Interviewer: Which surface of the target does this nanobody cover?

Designer: The target is the omega subunit of DNA-directed RNA polymerase from Sulfurovum sp. The nanobody's CDR3 loop pairs with a strand near the target's C-terminus and rests against a neighbouring helix. Every structure and outcome here comes from computation rather than measurement.

Interviewer: The target sequence is: MRTEQLTAKAMEKVNFDKYLLANAVGKRAEKIANGAEVLLDYDTSGMKYTDIALREIAEGKITVSLEG

The starting nanobody is: QVQLQESGGGLVQPGGSLRLSCAASGFTFSNQYMSWVRQAPEKGLEWVSTISPGGDETYYKDSVKGRFTVSRDNAKNTLYLQMNSLKPEDAAQYYCARTDYYDGILIIGNDSLRGQGTQVTVSS

Predicted starting complex, target first:
């Protein structure tokens, strides 16, 4: 899946709330950088943490929600 | 390795009750926000409830408030969901998941979607 299509899919997952998506990507990327397990089932060597997090959201490996 | 195993689902009539359990291993359960999520046919994964590591903060999807109670027993590494006054719209496969929580934002890994979940069916 190309980057443009990936971002569009991730936006769908957050009901097109771009600030929620940006916050979720940033927080998840920080967790991965601090040693959290990557939830993609393919090799992510050489990928930026933010790109990994975006893929996790787009591919449904991470669910992002607001409480309420 | 991280393992989460859900149990306690079943068939109940509308208005009935069920208590779900989630047995956890492979991580420090007591340091972790934990969530219940559910998936009905043809629907995406839906957040239901979250509990803080110490059990002192609980959060619920608006449609389940007052009917569902999340709890945990950190000595047994177990998460619970007491579901009362069940409705047909509550029917789903239920999963527990580790959760990152920040200021109203829940980031929920789909670790439990690799497992079985537990089925809740509500029918007359």
């Amino acid at each position: 899946m190309r980057t443009e299509q990936l971002t569009a899919k991730a936006m769908e997952k957050v009901n097109f709330d771009k600030y929620l998506l940006a916050n979720a990507v940033g927080k998840r990327a920080e967790k991965i950088a601090n040693g959290a397990e990557v939830l993609l089932d393919y090799d992510t060597s050489g990928m930026k943490y933010t790109d990994i997090a975006l893929r996790e959201i787009a591919e449904g490996k991470i669910t992002v929600s607001l409480e309420g | 390795q991280v393992q989460l195993q859900e149990s306690g689902g079943g068939l109940v009539q509308p208005g009935g009750s069920l208590r779900l359990s989630c047995a956890a291993s492979g991580f420090t359960f007591s340091n972790q926000y934990m969530s219940w999520v559910r998936q009905a046919p043809e629907k995406g994964l839906e957040w239901v409830s979250t509990i803080s590591p110490g059990g002192d903060e609980t959060y619920y999807k608006d449609s389940v408030k007052g009917r569902f109670t999340v709890s945990r027993d950190n000595a047994k590494n177990t998460l619970y969901l007491q579901m009362n006054s069940l409705k047909p719209e509550d029917a789903a496969q239920y999963y527990c998941a580790r959760t990152d929580y920040y200021d109203g934002i829940l980031i929920i890994g789909n670790d439990s979607l690799r497992g079985q979940g537990t089925q809740v069916t509500v029918s007359s």

Numbering runs sequentially along each chain, without an antibody scheme. What happens in the first round, with Gly109Leu in the binder's CDR3?

Designer: Predicted affinity rises sharply. Glycine only grazes the target's Leu39, Lys61 and Ile62, whereas leucine settles against Leu39, in a loop. Burying these hydrophobic side chains together probably explains the gain. This becomes the working design, the best so far, on which the next round builds.

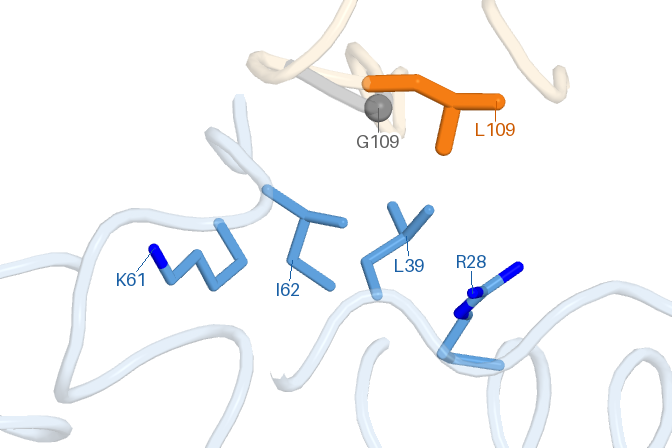
Gly109Leu, with the old side chain in gray, the new one in orange, and target Arg28, Leu39, Lys61 and Ile62 in blue. Only one of the repeated predictions is pictured each time, with dashes for its possible hydrogen bonds; the text follows the consensus of the predictions, so the two can differ.

Interviewer: What about Ile108Tyr with Leu109Phe, both in CDR3?

Designer: The pair underperforms badly in silico. Tyr108 keeps the backbone hydrogen bond and contact with target Thr63, and Phe109 reaches target Ile62 as well as Leu39. However, binder Tyr59 and Asp62 lose hold of target Glu67 and Gly68. The bulky rings may shift the binder, though neither can be blamed alone.

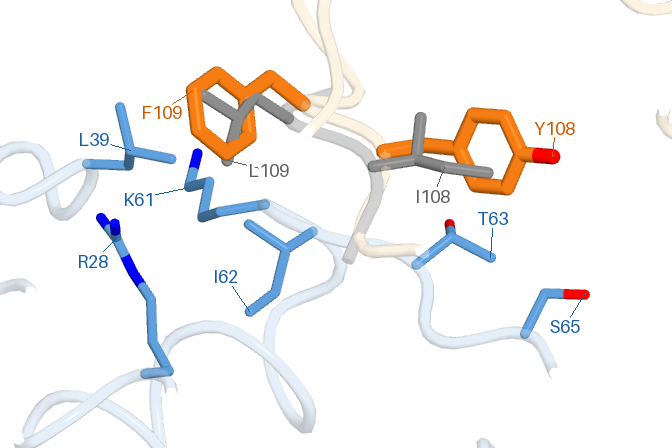
Ile108Tyr and Leu109Phe, with target Leu39, Ile62 and Thr63.

Interviewer: And Tyr59Thr in CDR2, together with Ile108Leu?

Designer: The predicted effect is strongly negative. The short threonine hardly reaches target Glu67, where tyrosine rested. Leu108 keeps isoleucine's contacts with target Thr63, but elsewhere binder Asp100 loses its salt bridge to target Lys31. Either replacement could be responsible.

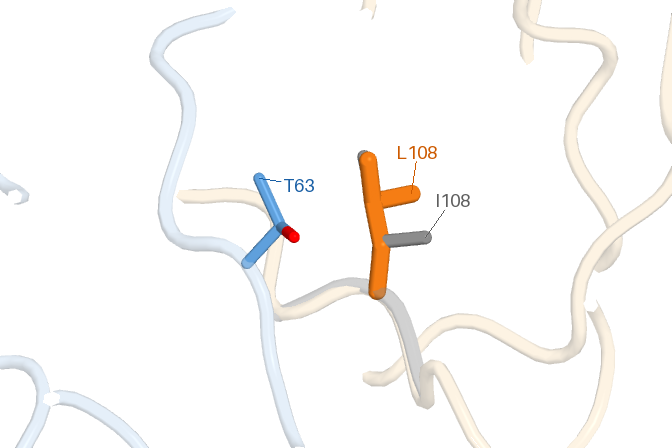
Ile108Leu beside target Thr63.

Interviewer: How do Asp100Gly and Leu109Phe fare in CDR3?

Designer: Together they are expected to hurt. Glycine gives up aspartate's salt bridge and packing with Lys31 on the target helix, while Phe109 still meets target Leu39. Binder Tyr102 now touches Lys31, and binder Asp103 pairs with target Lys27, apparently without making up the difference.

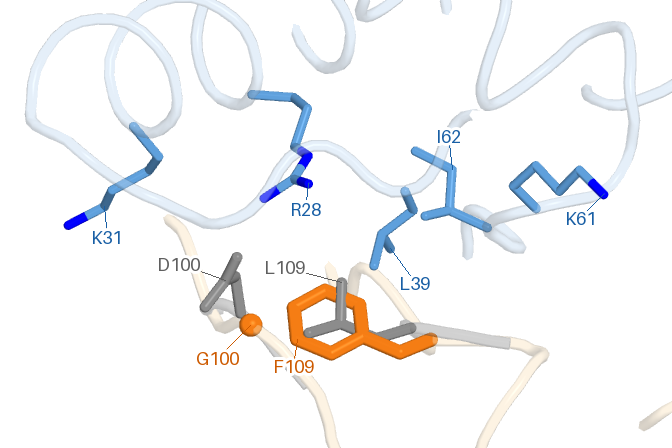
Leu109Phe and Asp100Gly, with target Arg28, Lys31 and Leu39.

Interviewer: What does Gly104Asp do in the same loop?

Designer: Predicted affinity falls. The backbone hydrogen bond to target Glu67 survives, but the new carboxylate lies against that negatively charged residue. Repulsion probably outweighs the added contact there and a new one between binder Leu45 and target Thr63.

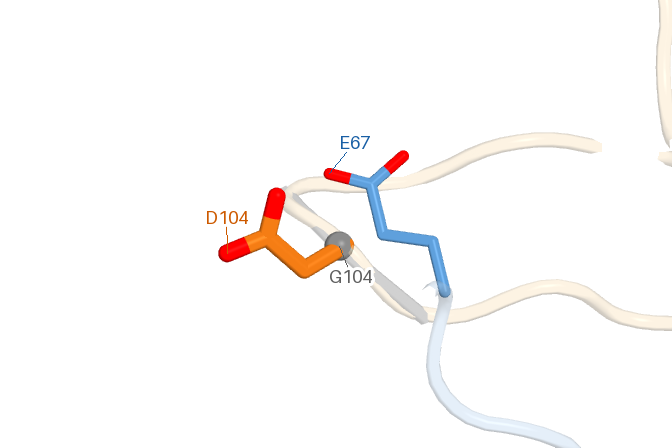
Gly104Asp beside target Glu67.

Interviewer: The next round combines Tyr59His and Asp100Glu. What is the result?

Designer: It outperforms the working design in silico, and both replacements are carried forward. His59 stays against target Glu67 and adds a hydrogen bond to it. The longer Glu100 still touches target Lys31 but forms its salt bridge with Arg28 instead.

These polar pairings seem to outweigh the costs: binder Asp111 nears the like-charged target Glu37, and binder Trp47 and Tyr101 lose packing with target Gly68 and Glu67, respectively. The credit cannot be divided between the replacements.

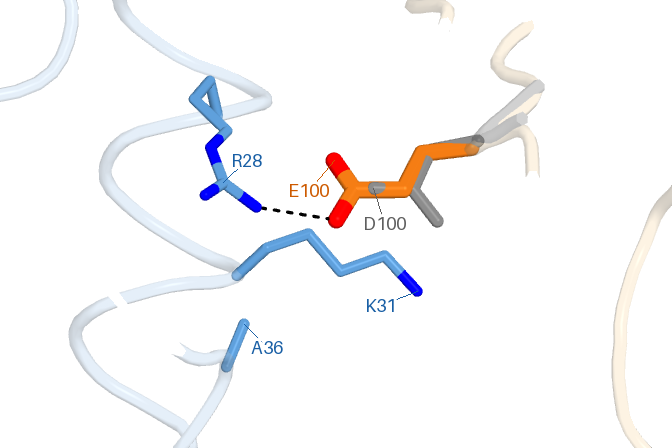
Asp100Glu, with target Arg28, Lys31 and Ala36.

Interviewer: What about Tyr102Phe in CDR3?

Designer: It is predicted to be harmless but brings no gain, so tyrosine stays. Either ring lies against Lys27 on the target helix, which suggests that the hydroxyl contributes little.

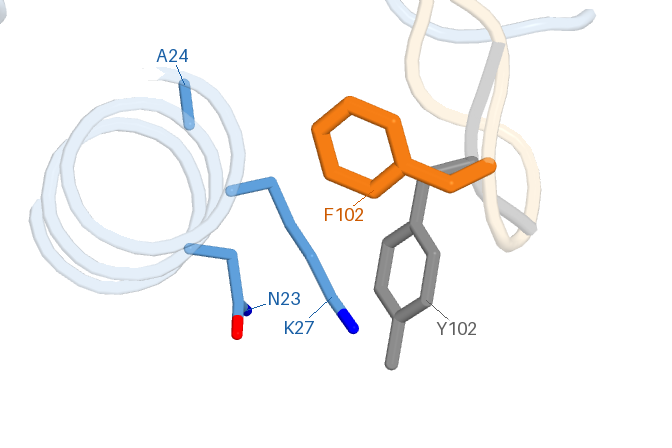
Tyr102Phe, with target Asn23, Ala24 and Lys27.

Interviewer: Further along CDR3, what comes of Leu106Glu with Ile107Gly?

Designer: Predicted affinity falls steeply. Glu106 keeps the backbone bond to target Ser65 and adds a hydrogen bond there, but loses leucine's packing with Ser65 and Glu67. Gly107 lacks the side chain that lay against target Arg28 and Ile62. Binder Ile108 and Asp111 also lose packing with target Thr63 and Leu39, respectively. Stripping hydrophobic bulk from this stretch is the likely cause, although the round isolates neither position.

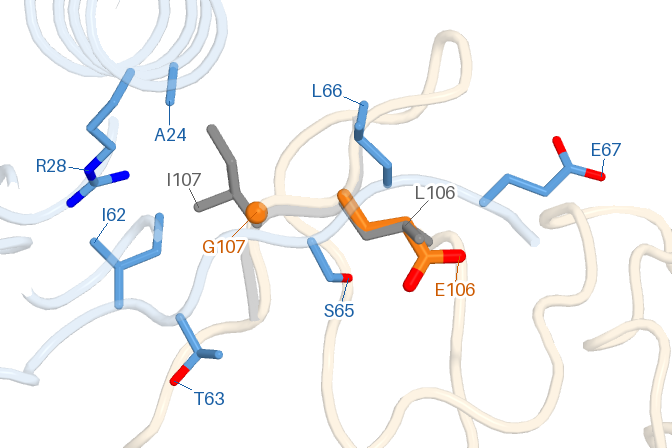
Leu106Glu and Ile107Gly, with target Arg28, Ile62, Ser65 and Glu67.

Interviewer: And Leu109Ser on its own?

Designer: It is predicted to be very harmful. Like the original glycine, the small polar serine only brushes target Leu39, Lys61 and Ile62. Gains elsewhere, including a salt bridge from binder Arg98 to target Glu37, do not rescue it. That supports the idea that Leu39 needs a substantial hydrophobic partner.

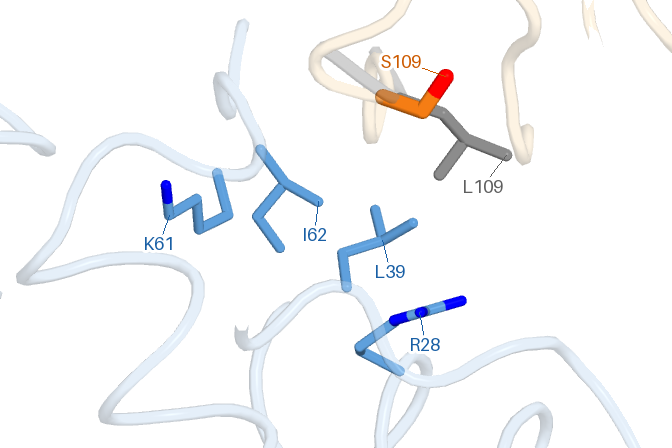
Leu109Ser, with target Leu39, Lys61 and Ile62.

Interviewer: How does Glu100Tyr compare with the working design?

Designer: It underperforms in silico. The ring lies against target Arg28 and Lys31, but the salt bridge to Arg28 is gone. Other contacts shift too, with binder Arg114 pairing with target Asp41, yet the simplest reading is that this basic patch prefers an acidic partner.

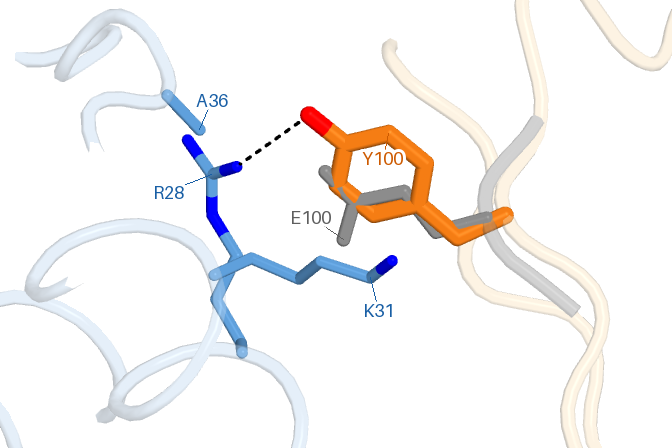
Glu100Tyr, with target Arg28, Lys31 and Ala36.

Interviewer: What happens with Leu106Ile?

Designer: The predicted effect is positive, and Ile106 joins the working design. It keeps the backbone bond to target Ser65 and the contacts with Ser65 and Glu67, and now also reaches Leu66. Isoleucine branches close to the backbone and generally favors strands, so it may fit this pairing better while staying hydrophobic.

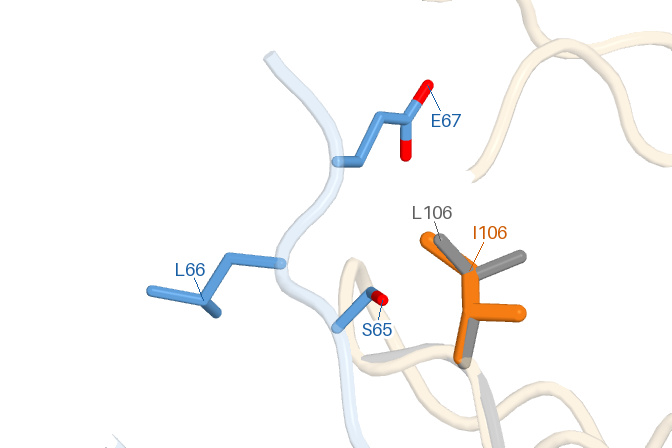
Leu106Ile, with target Ser65, Leu66 and Glu67.

Interviewer: Back in CDR2, what about His59Arg?

Designer: Predicted affinity is about level, so histidine remains. Arginine still lies against target Glu67 and trades the hydrogen bond for a salt bridge. The cost of ordering and desolvating a long, charged side chain may cancel the extra attraction.

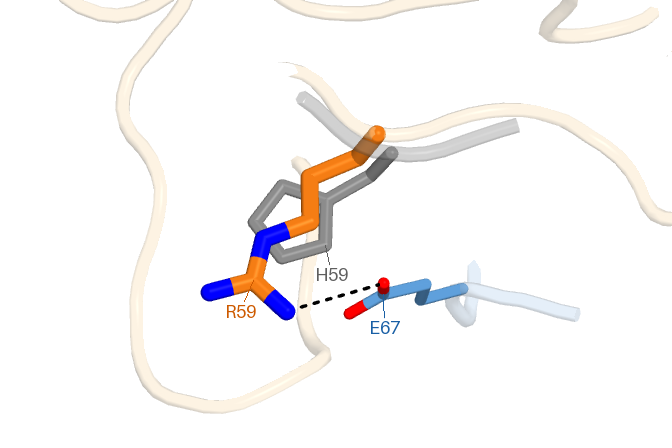
His59Arg beside target Glu67.

Interviewer: How does Ile108Trp fare?

Designer: It is expected to hurt a great deal. Tryptophan retains the backbone bond and contact with target Thr63 and even extends to Ser65, so the contacts do not explain the drop. Possibly a large ring suits the strand pairing less well than compact isoleucine.

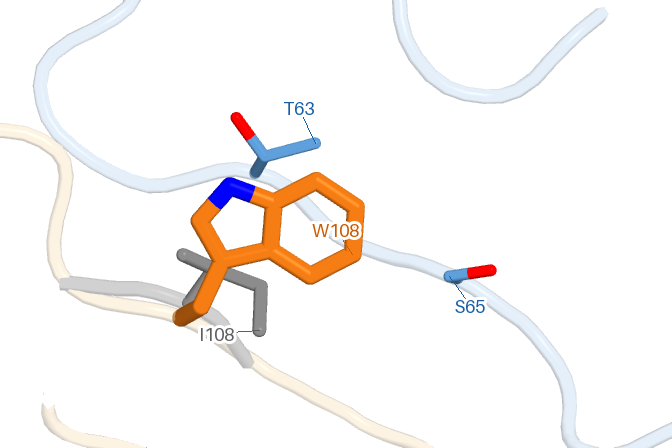
Ile108Trp, with target Thr63 and Ser65.

Interviewer: And Gly104Met?

Designer: The predicted effect is neutral, and glycine stays. Methionine preserves the backbone bond to target Glu67 and adds side-chain contact with it. Since there seems to be room here, aspartate's earlier penalty more likely reflects charge than size.

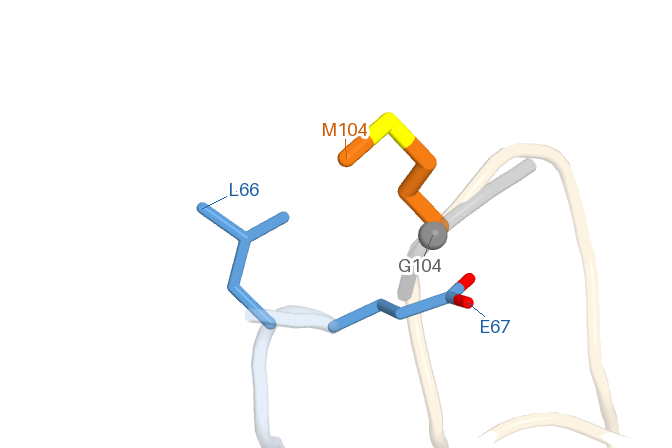
Gly104Met, with target Leu66 and Glu67.

Interviewer: What does Ile108Arg do?

Designer: It is predicted to be harmful. Arginine keeps isoleucine's contacts with target Thr63 and adds a hydrogen bond to it, while binder Ile107 gains contact with target Lys27. Nothing in those contacts accounts for the loss, though a preference for isoleucine's branched shape would fit every variant at this position.

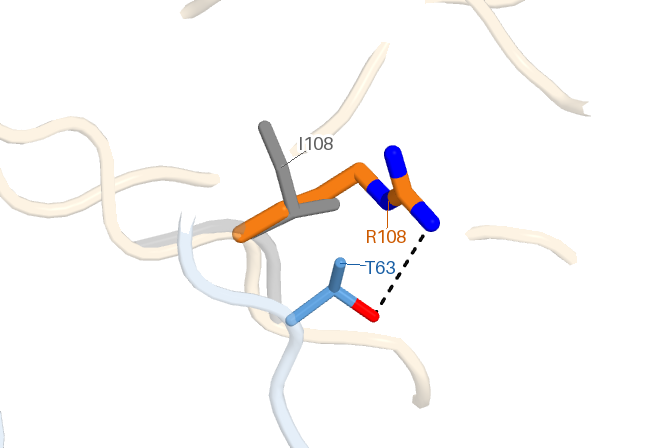
Ile108Arg beside target Thr63.

Interviewer: What is the outcome of Tyr101Gly in CDR3?

Designer: It underperforms by a wide margin in silico. Tyrosine's hydrogen bond to target Glu67 disappears, and glycine merely skims target Lys31. Binder Tyr102 and Ile106 lose contact with target Lys27 and Leu66, respectively, while binder Asp103 and Ile105 make new contacts on the helix. This rearrangement suggests that tyrosine also helps hold the loop in shape.

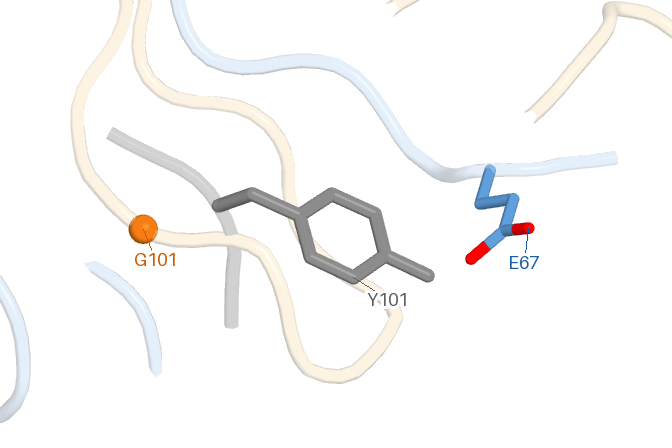
Tyr101Gly, with target Glu67.

Interviewer: What about Asn110Phe, also in CDR3?

Designer: Predicted affinity falls. Asparagine hydrogen-bonds to target Thr63 and the backbone of Gly60, which a phenyl ring cannot do. Phenylalanine keeps the backbone bond to target Lys61 and rests on Lys61 and Thr63, but leaves Ile62, and binder Asp111 parts from target Leu39. Nonpolar contact seems a poor substitute for the amide's bonds.

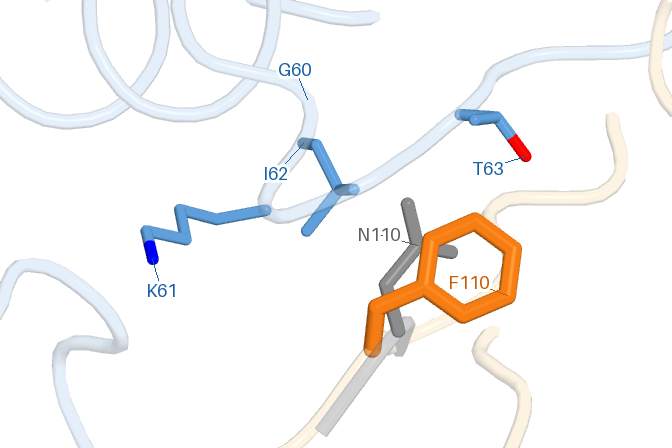
Asn110Phe, with target Gly60, Lys61, Ile62 and Thr63.

Interviewer: And Ile106Met with Asn110Gln?

Designer: The predicted effect is negative. Met106 touches the same target residues as isoleucine. Gln110 keeps the backbone bond to target Lys61 but loses the hydrogen bonds to Gly60 and Thr63, perhaps because its extra length misplaces the amide. New contacts from binder Trp47 and Ile107 do not compensate, and methionine may share the blame.

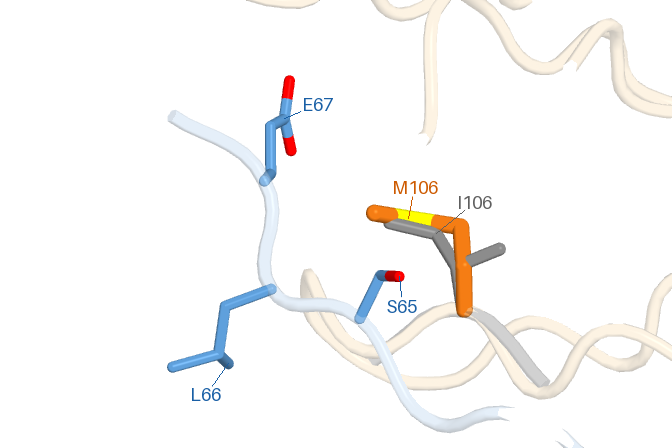
Ile106Met, with target Ser65, Leu66 and Glu67.

Interviewer: Which design comes out best overall?

Designer: The one carrying Tyr59His, Asp100Glu, Leu106Ile and Gly109Leu. It far outperforms the starting nanobody in silico, and its interface is modelled with confidence.

Its sequence is: QVQLQESGGGLVQPGGSLRLSCAASGFTFSNQYMSWVRQAPEKGLEWVSTISPGGDETHYKDSVKGRFTVSRDNAKNTLYLQMNSLKPEDAAQYYCARTEYYDGIIIILNDSLRGQGTQVTVSS

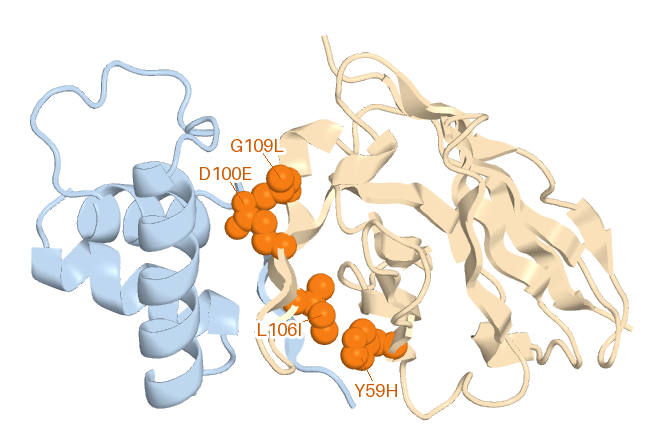
The whole final complex, with the target in pale blue, the binder in pale orange, and the side chains that differ from the start as orange spheres.

Interviewer: So what does this target want from a binder?

Designer: The predictions favor a CDR3 whose backbone pairs with the target from Lys61 to Glu67, through binder positions 104, 106, 108 and 110. Along that stretch they favor aliphatic side chains: isoleucine at 106 and 108, probably at 107 too, and leucine at 109 to cover target Leu39.

Around this core, they favor matched polar partners. Binder Glu100 faces target Arg28 and Lys31, and binder Asn110 bonds to target Gly60 and Thr63. Target Glu67 is met by binder Tyr101 and by histidine or arginine at 59. There is latitude at binder position 102, which takes tyrosine or phenylalanine, and at 104, which takes glycine or methionine.

In the binder, the predictions argue against an acid at 104, a small residue at 109, glycine at 101, and giving up the charge at 100 or the short amide at 110. They also disfavor large aromatics or arginine at 108, even when those add contacts.